# Nanobody variants against a Streptomyces CATRA-Associated Small Protein domain

The target was a CATRA-Associated Small Protein domain-containing protein from Streptomyces.

Target sequence: MAETAAGNDFEEAARQAASALGRIVEWSMPATRWRAVVAAVEAVGQSWRAGDGERLRLAAARLALAGPRLVATRHEDDPLVPAPAEVHERSNVLITEILSRSRSDWPTSRAEGGDDRDGGGA

Starting nanobody, numbered sequentially along the chain: EVQLVESGGGLVQPGRSLTLSCAASGFTGDVFFLGWYRQAPGKQRELVAAILPRGINYADSVKGRFTISRDNAKNSIYLQMNSLRPEDTALYYCAAYESPGNSGRRYWGQGTQVTVSS

Here is the predicted structure of the unmutated complex.
């Protein structure tokens, strides 16, 4: 079924997006760069709510690219600042929504937890 | 290897309090989400409370009654549950998400049962 395949792709894209959002706390960038990050976070949110896994994967990748570069020589420069409070607030809401609604990797309600190898008999 | 071990569940009367604990070990990356979920029989699992990179979030049904906290020295997180109600009866799970690279890794404990009944 195409829906089943799309569901797995969507759940993986959602976890990737949550992970990308979770890394923003590590970033420091010139103040002018944070507007692009706000836009990227909004695009992740829109893609998540639309249920579109391909858009979501692209939005998460664009968010990662909006962050700090590994090589920072002869750039516009100073000062570097951490994420504004608005960015943190938006990111936390999305992480919570995504991880609250993601169900494909959770244990079943009958989870004995441990190793249930052969159907739990003996 | 990562292990999450819940404890502190039990049978309590409505209106009473209970504290759940989750002992965590073995993480190799940055943890960006630590939280408690619960699942009642026949219902879907729901997020109860979470510690995020910059903040704490609670489900609406538990705001003002439950408090999540972390003790880094003991590598543990806690859920203080006050004013318990029968609808809080569930199996409670501790969960963590690690952020290595592009995909988060997820970990769960086996759960601890909380039963609120007269």

All structures and binding effects described here were computed, not measured in a laboratory.

## CDR3 and CDR2 at the target's helices

The first design introduced Pro100Ile into the binder's CDR3, where the proline had no lasting contact with the target. With this mutation, engagement was predicted to be enhanced, and the design became the running best. Ile100 made no lasting contact either, but the binder shifted. Its Tyr97 gained a hydrogen bond to the backbone of target Arg15 and packing against Ala18, and its Ser103 gained a backbone hydrogen bond to target Ser19. Removing the rigid proline probably let the loop settle against this helix.

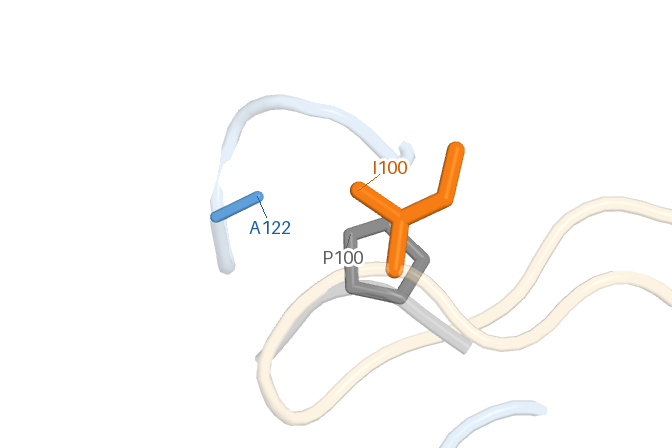
Pro100Ile with target Ala122, showing the old side chain in gray, the new one in orange and the target in blue. Throughout, dashed lines are the polar contacts of just the one model drawn; the text goes by what most predictions agree on, which may be fewer bonds.

Gly104Asn replaced a CDR3 glycine that only grazed target Arg15 and Ser19. Our model estimated that the mutation greatly diminished binding. The binder could no longer be placed reliably on the target. Glycine fits tight spaces and permits unusual backbone angles, and the loop may have needed either property here.

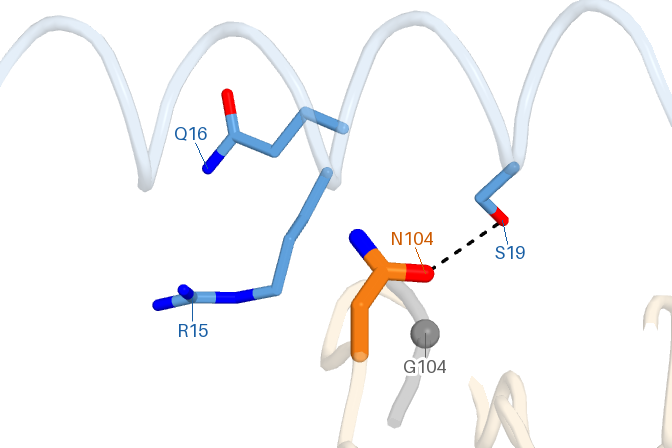
Gly104Asn with target Arg15, Gln16 and Ser19.

In CDR2, Leu52Asn changed a leucine that rested against target Asn92 and Ile95. Set against the running best, the variant was far inferior in predicted binding. No dependable bound structure emerged. Asparagine is close to leucine in size but polar, so it was probably a poor cover for the hydrophobic side chain of target Ile95.

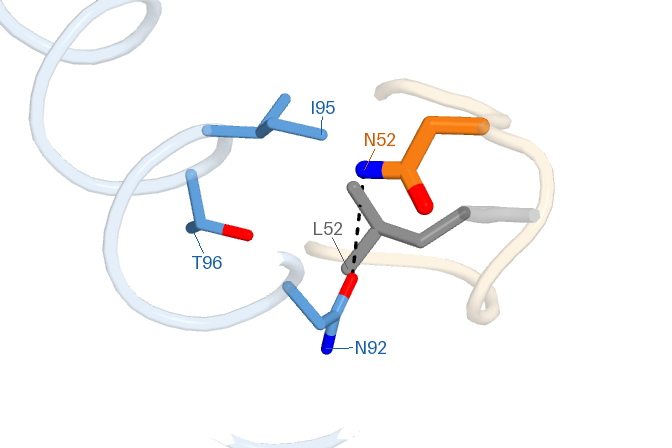
Leu52Asn with target Asn92, Ile95 and Thr96.

## CDR3 around target Ser19

Ser103Asn altered a binder serine that hydrogen-bonded to target Glu12 and, through its backbone, to Ser19. The prediction was that this variant might well bind less tightly than the running best. Asn103 kept neither bond and merely brushed target Gln16 and Ser19. The longer amide apparently could not reproduce the geometry of the short hydroxyl.

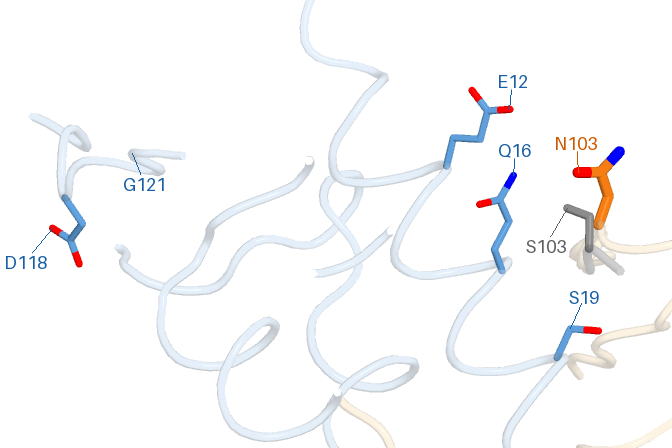
Ser103Asn with target Glu12, Gln16, Ser19, Asp118 and Gly121.

Ser99Glu put an acid in place of another CDR3 serine, which hydrogen-bonded to target Ser19. This variant was computed to bind much less tightly than the running best. Its position on the target was too uncertain to assign contacts. Although target Arg23 offered a positive charge nearby, glutamate was probably too long for a spot where serine bonded at close range.

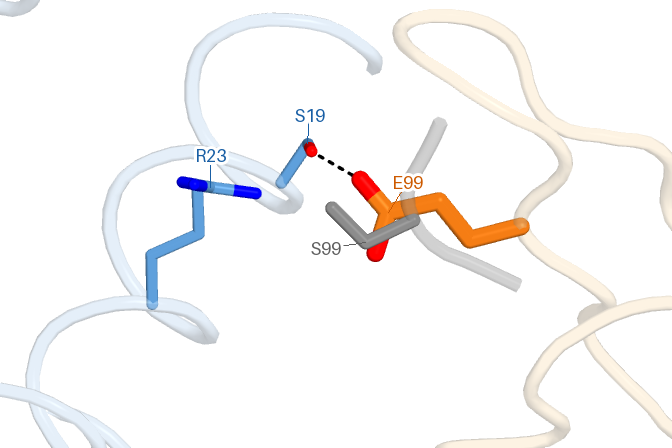
Ser99Glu with target Ser19 and Arg23.

Tyr97Phe removed the hydroxyl from a CDR3 tyrosine that lay against target Arg15, Ala18 and Leu99 and hydrogen-bonded to the Arg15 backbone. Once the binder took on this mutation, its predicted engagement was greatly enhanced, and Pro100Ile/Tyr97Phe became the running best. Phe97 kept the ring's packing and extended it to target Ser19, while binder Phe32 lost contact with target Ala18 and Ile95. A buried hydroxyl must shed its water and constrains how the ring sits, which may have cost more than the hydrogen bond repaid.

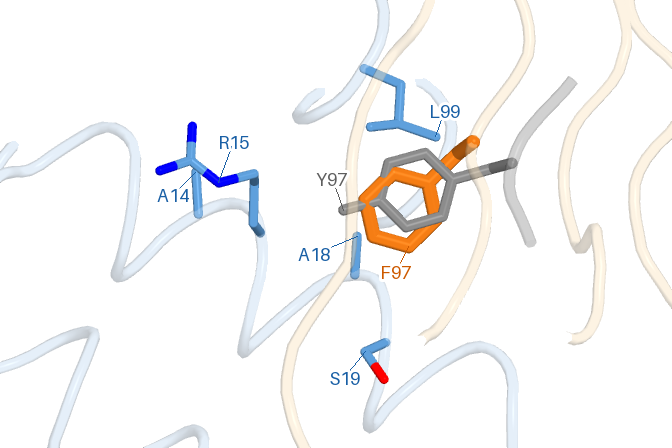
Tyr97Phe with target Ala14, Arg15, Ala18, Ser19 and Leu99.

At the tip of CDR3, Gly101Glu replaced a glycine in light contact with target Ser19 and Arg23. By our model's estimate, binding was sharply diminished. No trustworthy arrangement of the complex was found. Adding a charged side chain may have crowded the helix or disfavored a turn that glycine allowed.

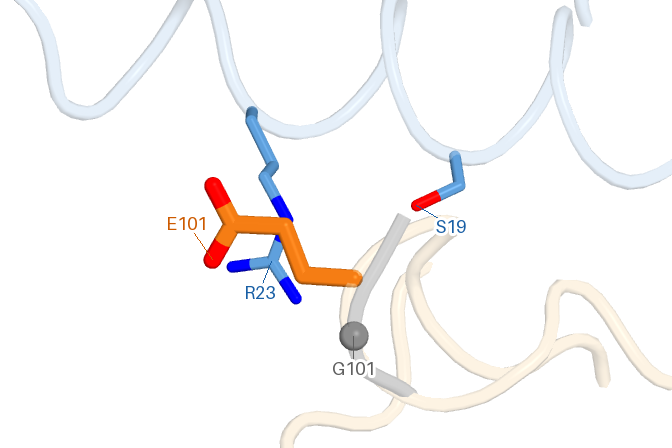
Gly101Glu laid onto the earlier design's pose, with target Ser19 and Arg23.

## CDR2 and the base of CDR3

Pro53Met changed a CDR2 proline that sat against target Val25 and Ile95. Compared with the running best, its modelled binding was inferior. The binder moved, and Met53 reached target Val25 but not Ile95. Hydrophobic character alone seemed insufficient, as the compact proline ring probably both fitted this patch and held the loop in shape.

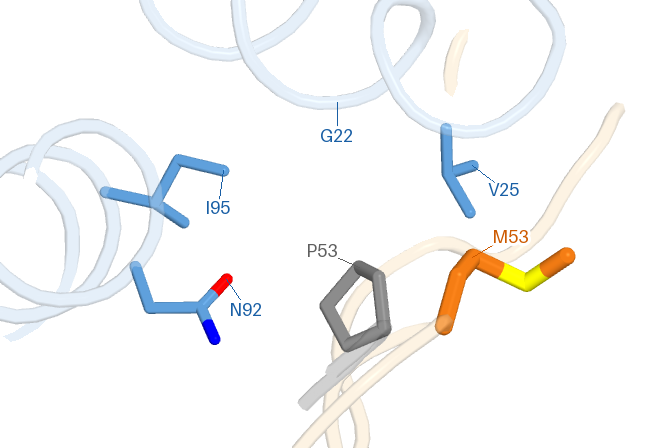
Pro53Met with target Gly22, Val25, Asn92 and Ile95.

Arg105Tyr exchanged a CDR3 arginine that only skimmed target Arg15. Taken alone, the variant was expected to bind far less tightly than the running best. Tyr105 found no stable partner, and the binder's framework Tyr37 lost its packing against target Ser100. These small contact changes did not explain so large an effect.

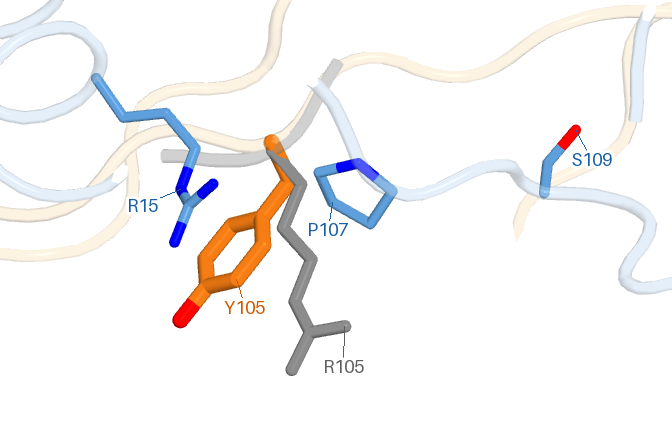
Arg105Tyr with target Arg15, Pro107 and Ser109.

Leu52Glu placed a charge where the CDR2 leucine met target Asn92 and Ile95. This variant bound much less tightly than the running best in the prediction. As with asparagine, no reliable binding geometry emerged. Both results suggested that this position needed a nonpolar side chain against target Ile95.

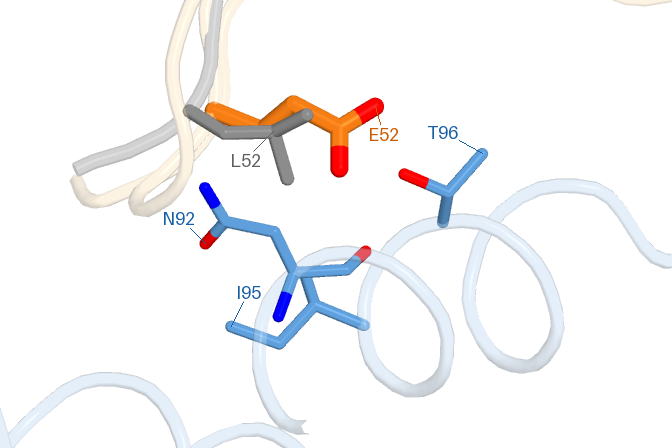
Leu52Glu laid onto the earlier design's pose, with target Asn92, Ile95 and Thr96.

Phe97Glu replaced the CDR3 ring that contacted target Arg15, Ala18, Ser19 and Leu99. With this mutation, the binder's engagement was predicted to be impaired. Glu97 retained only target Leu99 and formed no salt bridge with Arg15. Binder Phe32 regained target Ala18 and Ile95, and binder Leu47 met target Ser100, but binder Asp30 and Ser99 lost their salt bridge and hydrogen bond, respectively, to target Arg23. A flexible acid probably could not substitute for a broad nonpolar ring spanning the two helices.

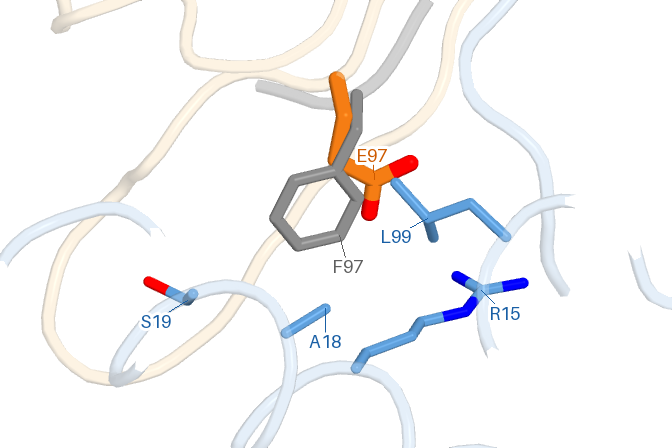
Phe97Glu with target Arg15, Ala18, Ser19 and Leu99.

## The tip of CDR3

Gly101Asp put a short acid at the binder glycine that lightly touched target Ser19 and Arg23. Our model estimated that this diminished binding. The binder changed position, and Asp101 made no persistent contact, even with target Arg23. The predicted penalty was milder than with glutamate, but both acids pointed to a need for flexibility, small size or no negative charge here.

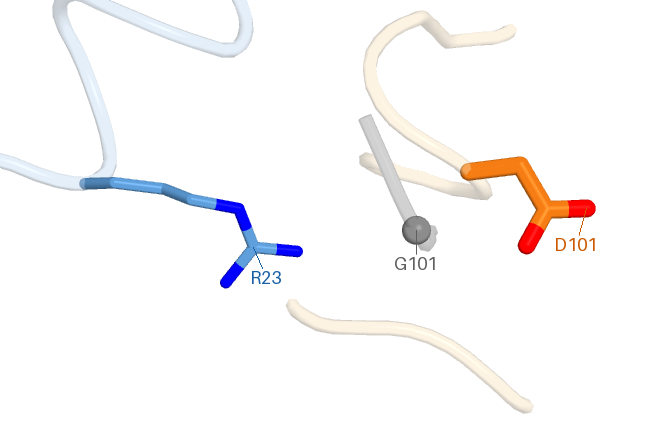
Gly101Asp with target Arg23.

Gly104Asp changed the binder glycine whose backbone, in the running best, hydrogen-bonded to target Arg15. Set against that design, its computed binding was far inferior. The complex could not be modelled with confidence. Neutral asparagine had fared similarly, so the likely cause was the loss of glycine's small size or backbone freedom rather than the added charge.

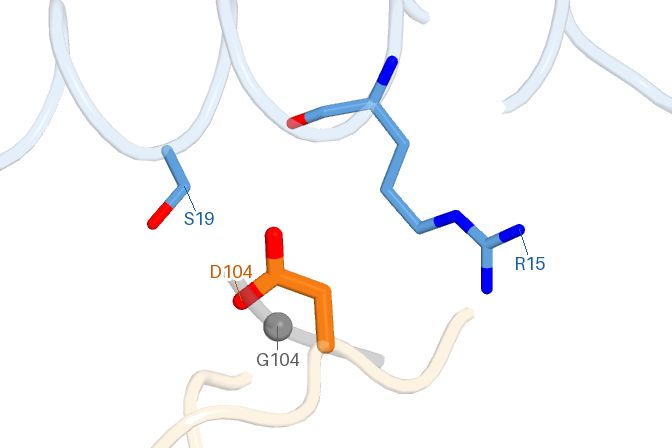
Gly104Asp with target Arg15 and Ser19.

Asn102Tyr enlarged a CDR3 residue in marginal contact with target Gln16 and Ser19. The modelling suggested that this variant might well bind about as tightly as the running best, and it was not carried forward. Tyr102 touched the same residues just as lightly. The side chain probably pointed mostly toward solvent, where a ring added little.

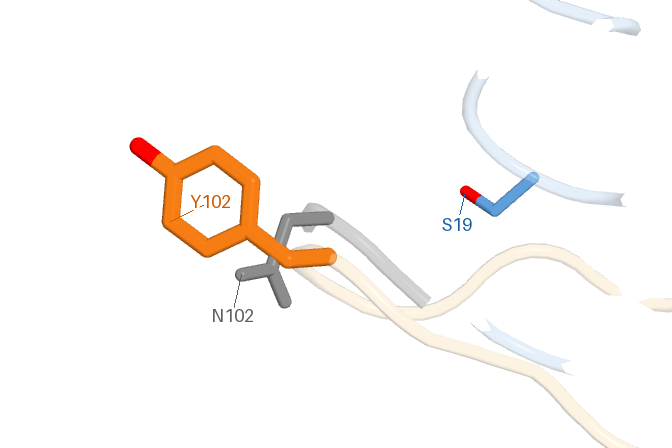
Asn102Tyr with target Ser19.

## Around target Leu99 and His88

In CDR1, Phe33Val shrank a side chain that leaned on target Ile95 and Leu99. This variant was predicted to bind about as tightly as the running best, which stayed unchanged. Val33 kept both partners as the binder shifted. Binder Tyr37 moved its hydrogen bond from the backbone of target Leu99 to that of Thr96. Binder Asn57 lost its bond to target Thr96, while binder Leu52 gained packing there and binder Arg54 hydrogen-bonded to target His88. The gains and losses seemingly balanced.

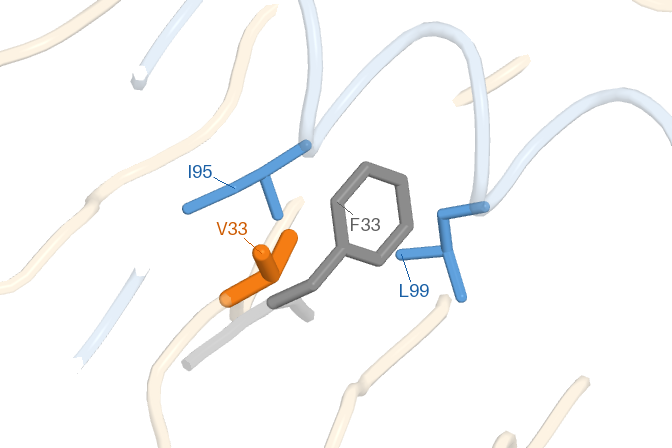
Phe33Val with target Ile95 and Leu99.

Arg106Ala truncated a CDR3 arginine that lay along target Leu99 and Trp106. With alanine there, engagement was expected to be impaired. Ala106 scarcely reached target Arg15 and Leu99, and the binder slid. As with Phe33Val, binder Tyr37 switched its bond from the backbone of target Leu99 to that of Thr96, and binder Asn57 lost its own bond to that threonine. Binder Phe33 gained packing against target Thr96, but this apparently did not make up for the surface that the long arginine had covered.

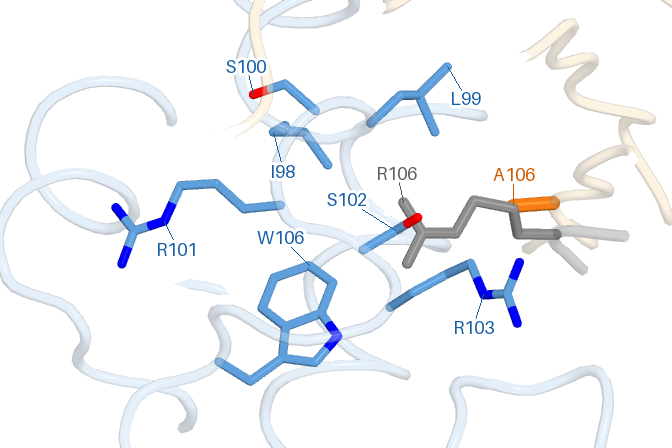
Arg106Ala with target Ile98, Leu99, Ser100, Arg101, Ser102, Arg103 and Trp106.

Arg54Tyr replaced a CDR2 arginine resting on target Val25 and His88. Our model estimated that binding was essentially unchanged, and the mutation was not kept. Tyr54 contacted target Ile24, Val25, His88, Ser91 and Asn92. It also hydrogen-bonded to the backbones of target Ile24 and Val25 and, through its own backbone, to Asn92. The cost of stripping water from these polar groups may have offset the added contacts.

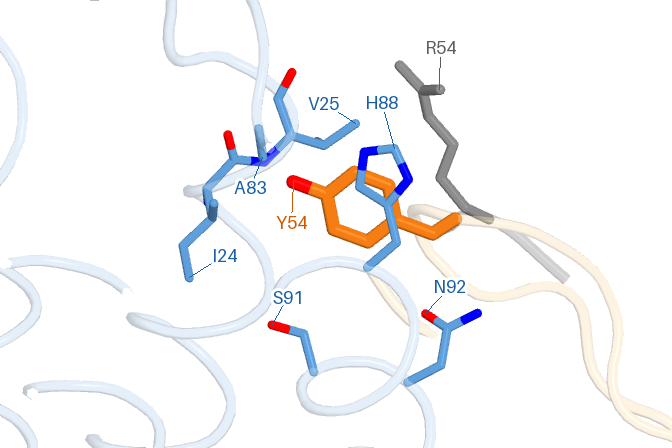
Arg54Tyr with target Ile24, Val25, Ala83, His88, Ser91 and Asn92.

## The whole interface

The best design overall was Pro100Ile/Tyr97Phe. Its predicted binding was far better than that of the starting nanobody, and its interface was modelled with moderate confidence.

Final sequence: EVQLVESGGGLVQPGRSLTLSCAASGFTGDVFFLGWYRQAPGKQRELVAAILPRGINYADSVKGRFTISRDNAKNSIYLQMNSLRPEDTALYYCAAFESIGNSGRRYWGQGTQVTVSS

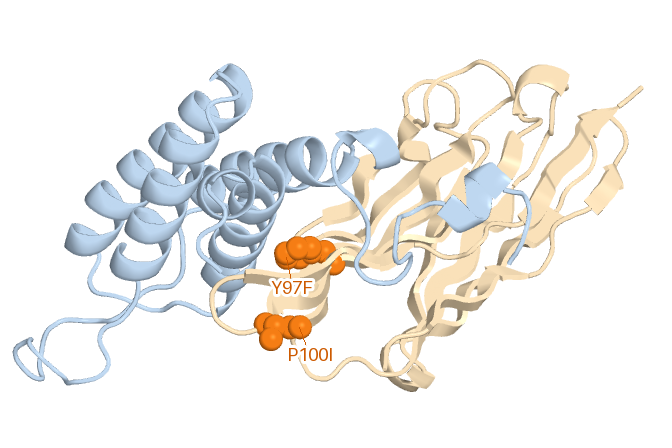
The final complex, with the target in pale blue, the binder in pale orange and the Pro100Ile/Tyr97Phe side chains as orange spheres.

The predictions favored a binder that covered two target helices with well-fitted nonpolar groups. At binder position 97, phenylalanine against target Arg15, Ala18, Ser19 and Leu99 outperformed tyrosine and glutamate. In CDR2, they favored Leu52 against target Asn92 and Ile95, and the compact Pro53 against target Val25 and Ile95. At binder position 106, a long arginine across target Leu99 and Trp106 was preferred to alanine.

Within CDR3, the predictions favored isoleucine over proline at 100, glycines at 101 and 104, and short serines at 99 and 103 for hydrogen bonds to target Glu12, Ser19 and Arg23. Arginine was preferred to tyrosine at binder position 105, for unclear reasons, while positions 33, 54 and 102 each tolerated the one substitution tried. The changes to avoid were polar residues at binder position 52, larger residues in place of those glycines and serines, and acids in CDR3, which lowered predicted binding wherever they were tried despite the target's nearby arginines.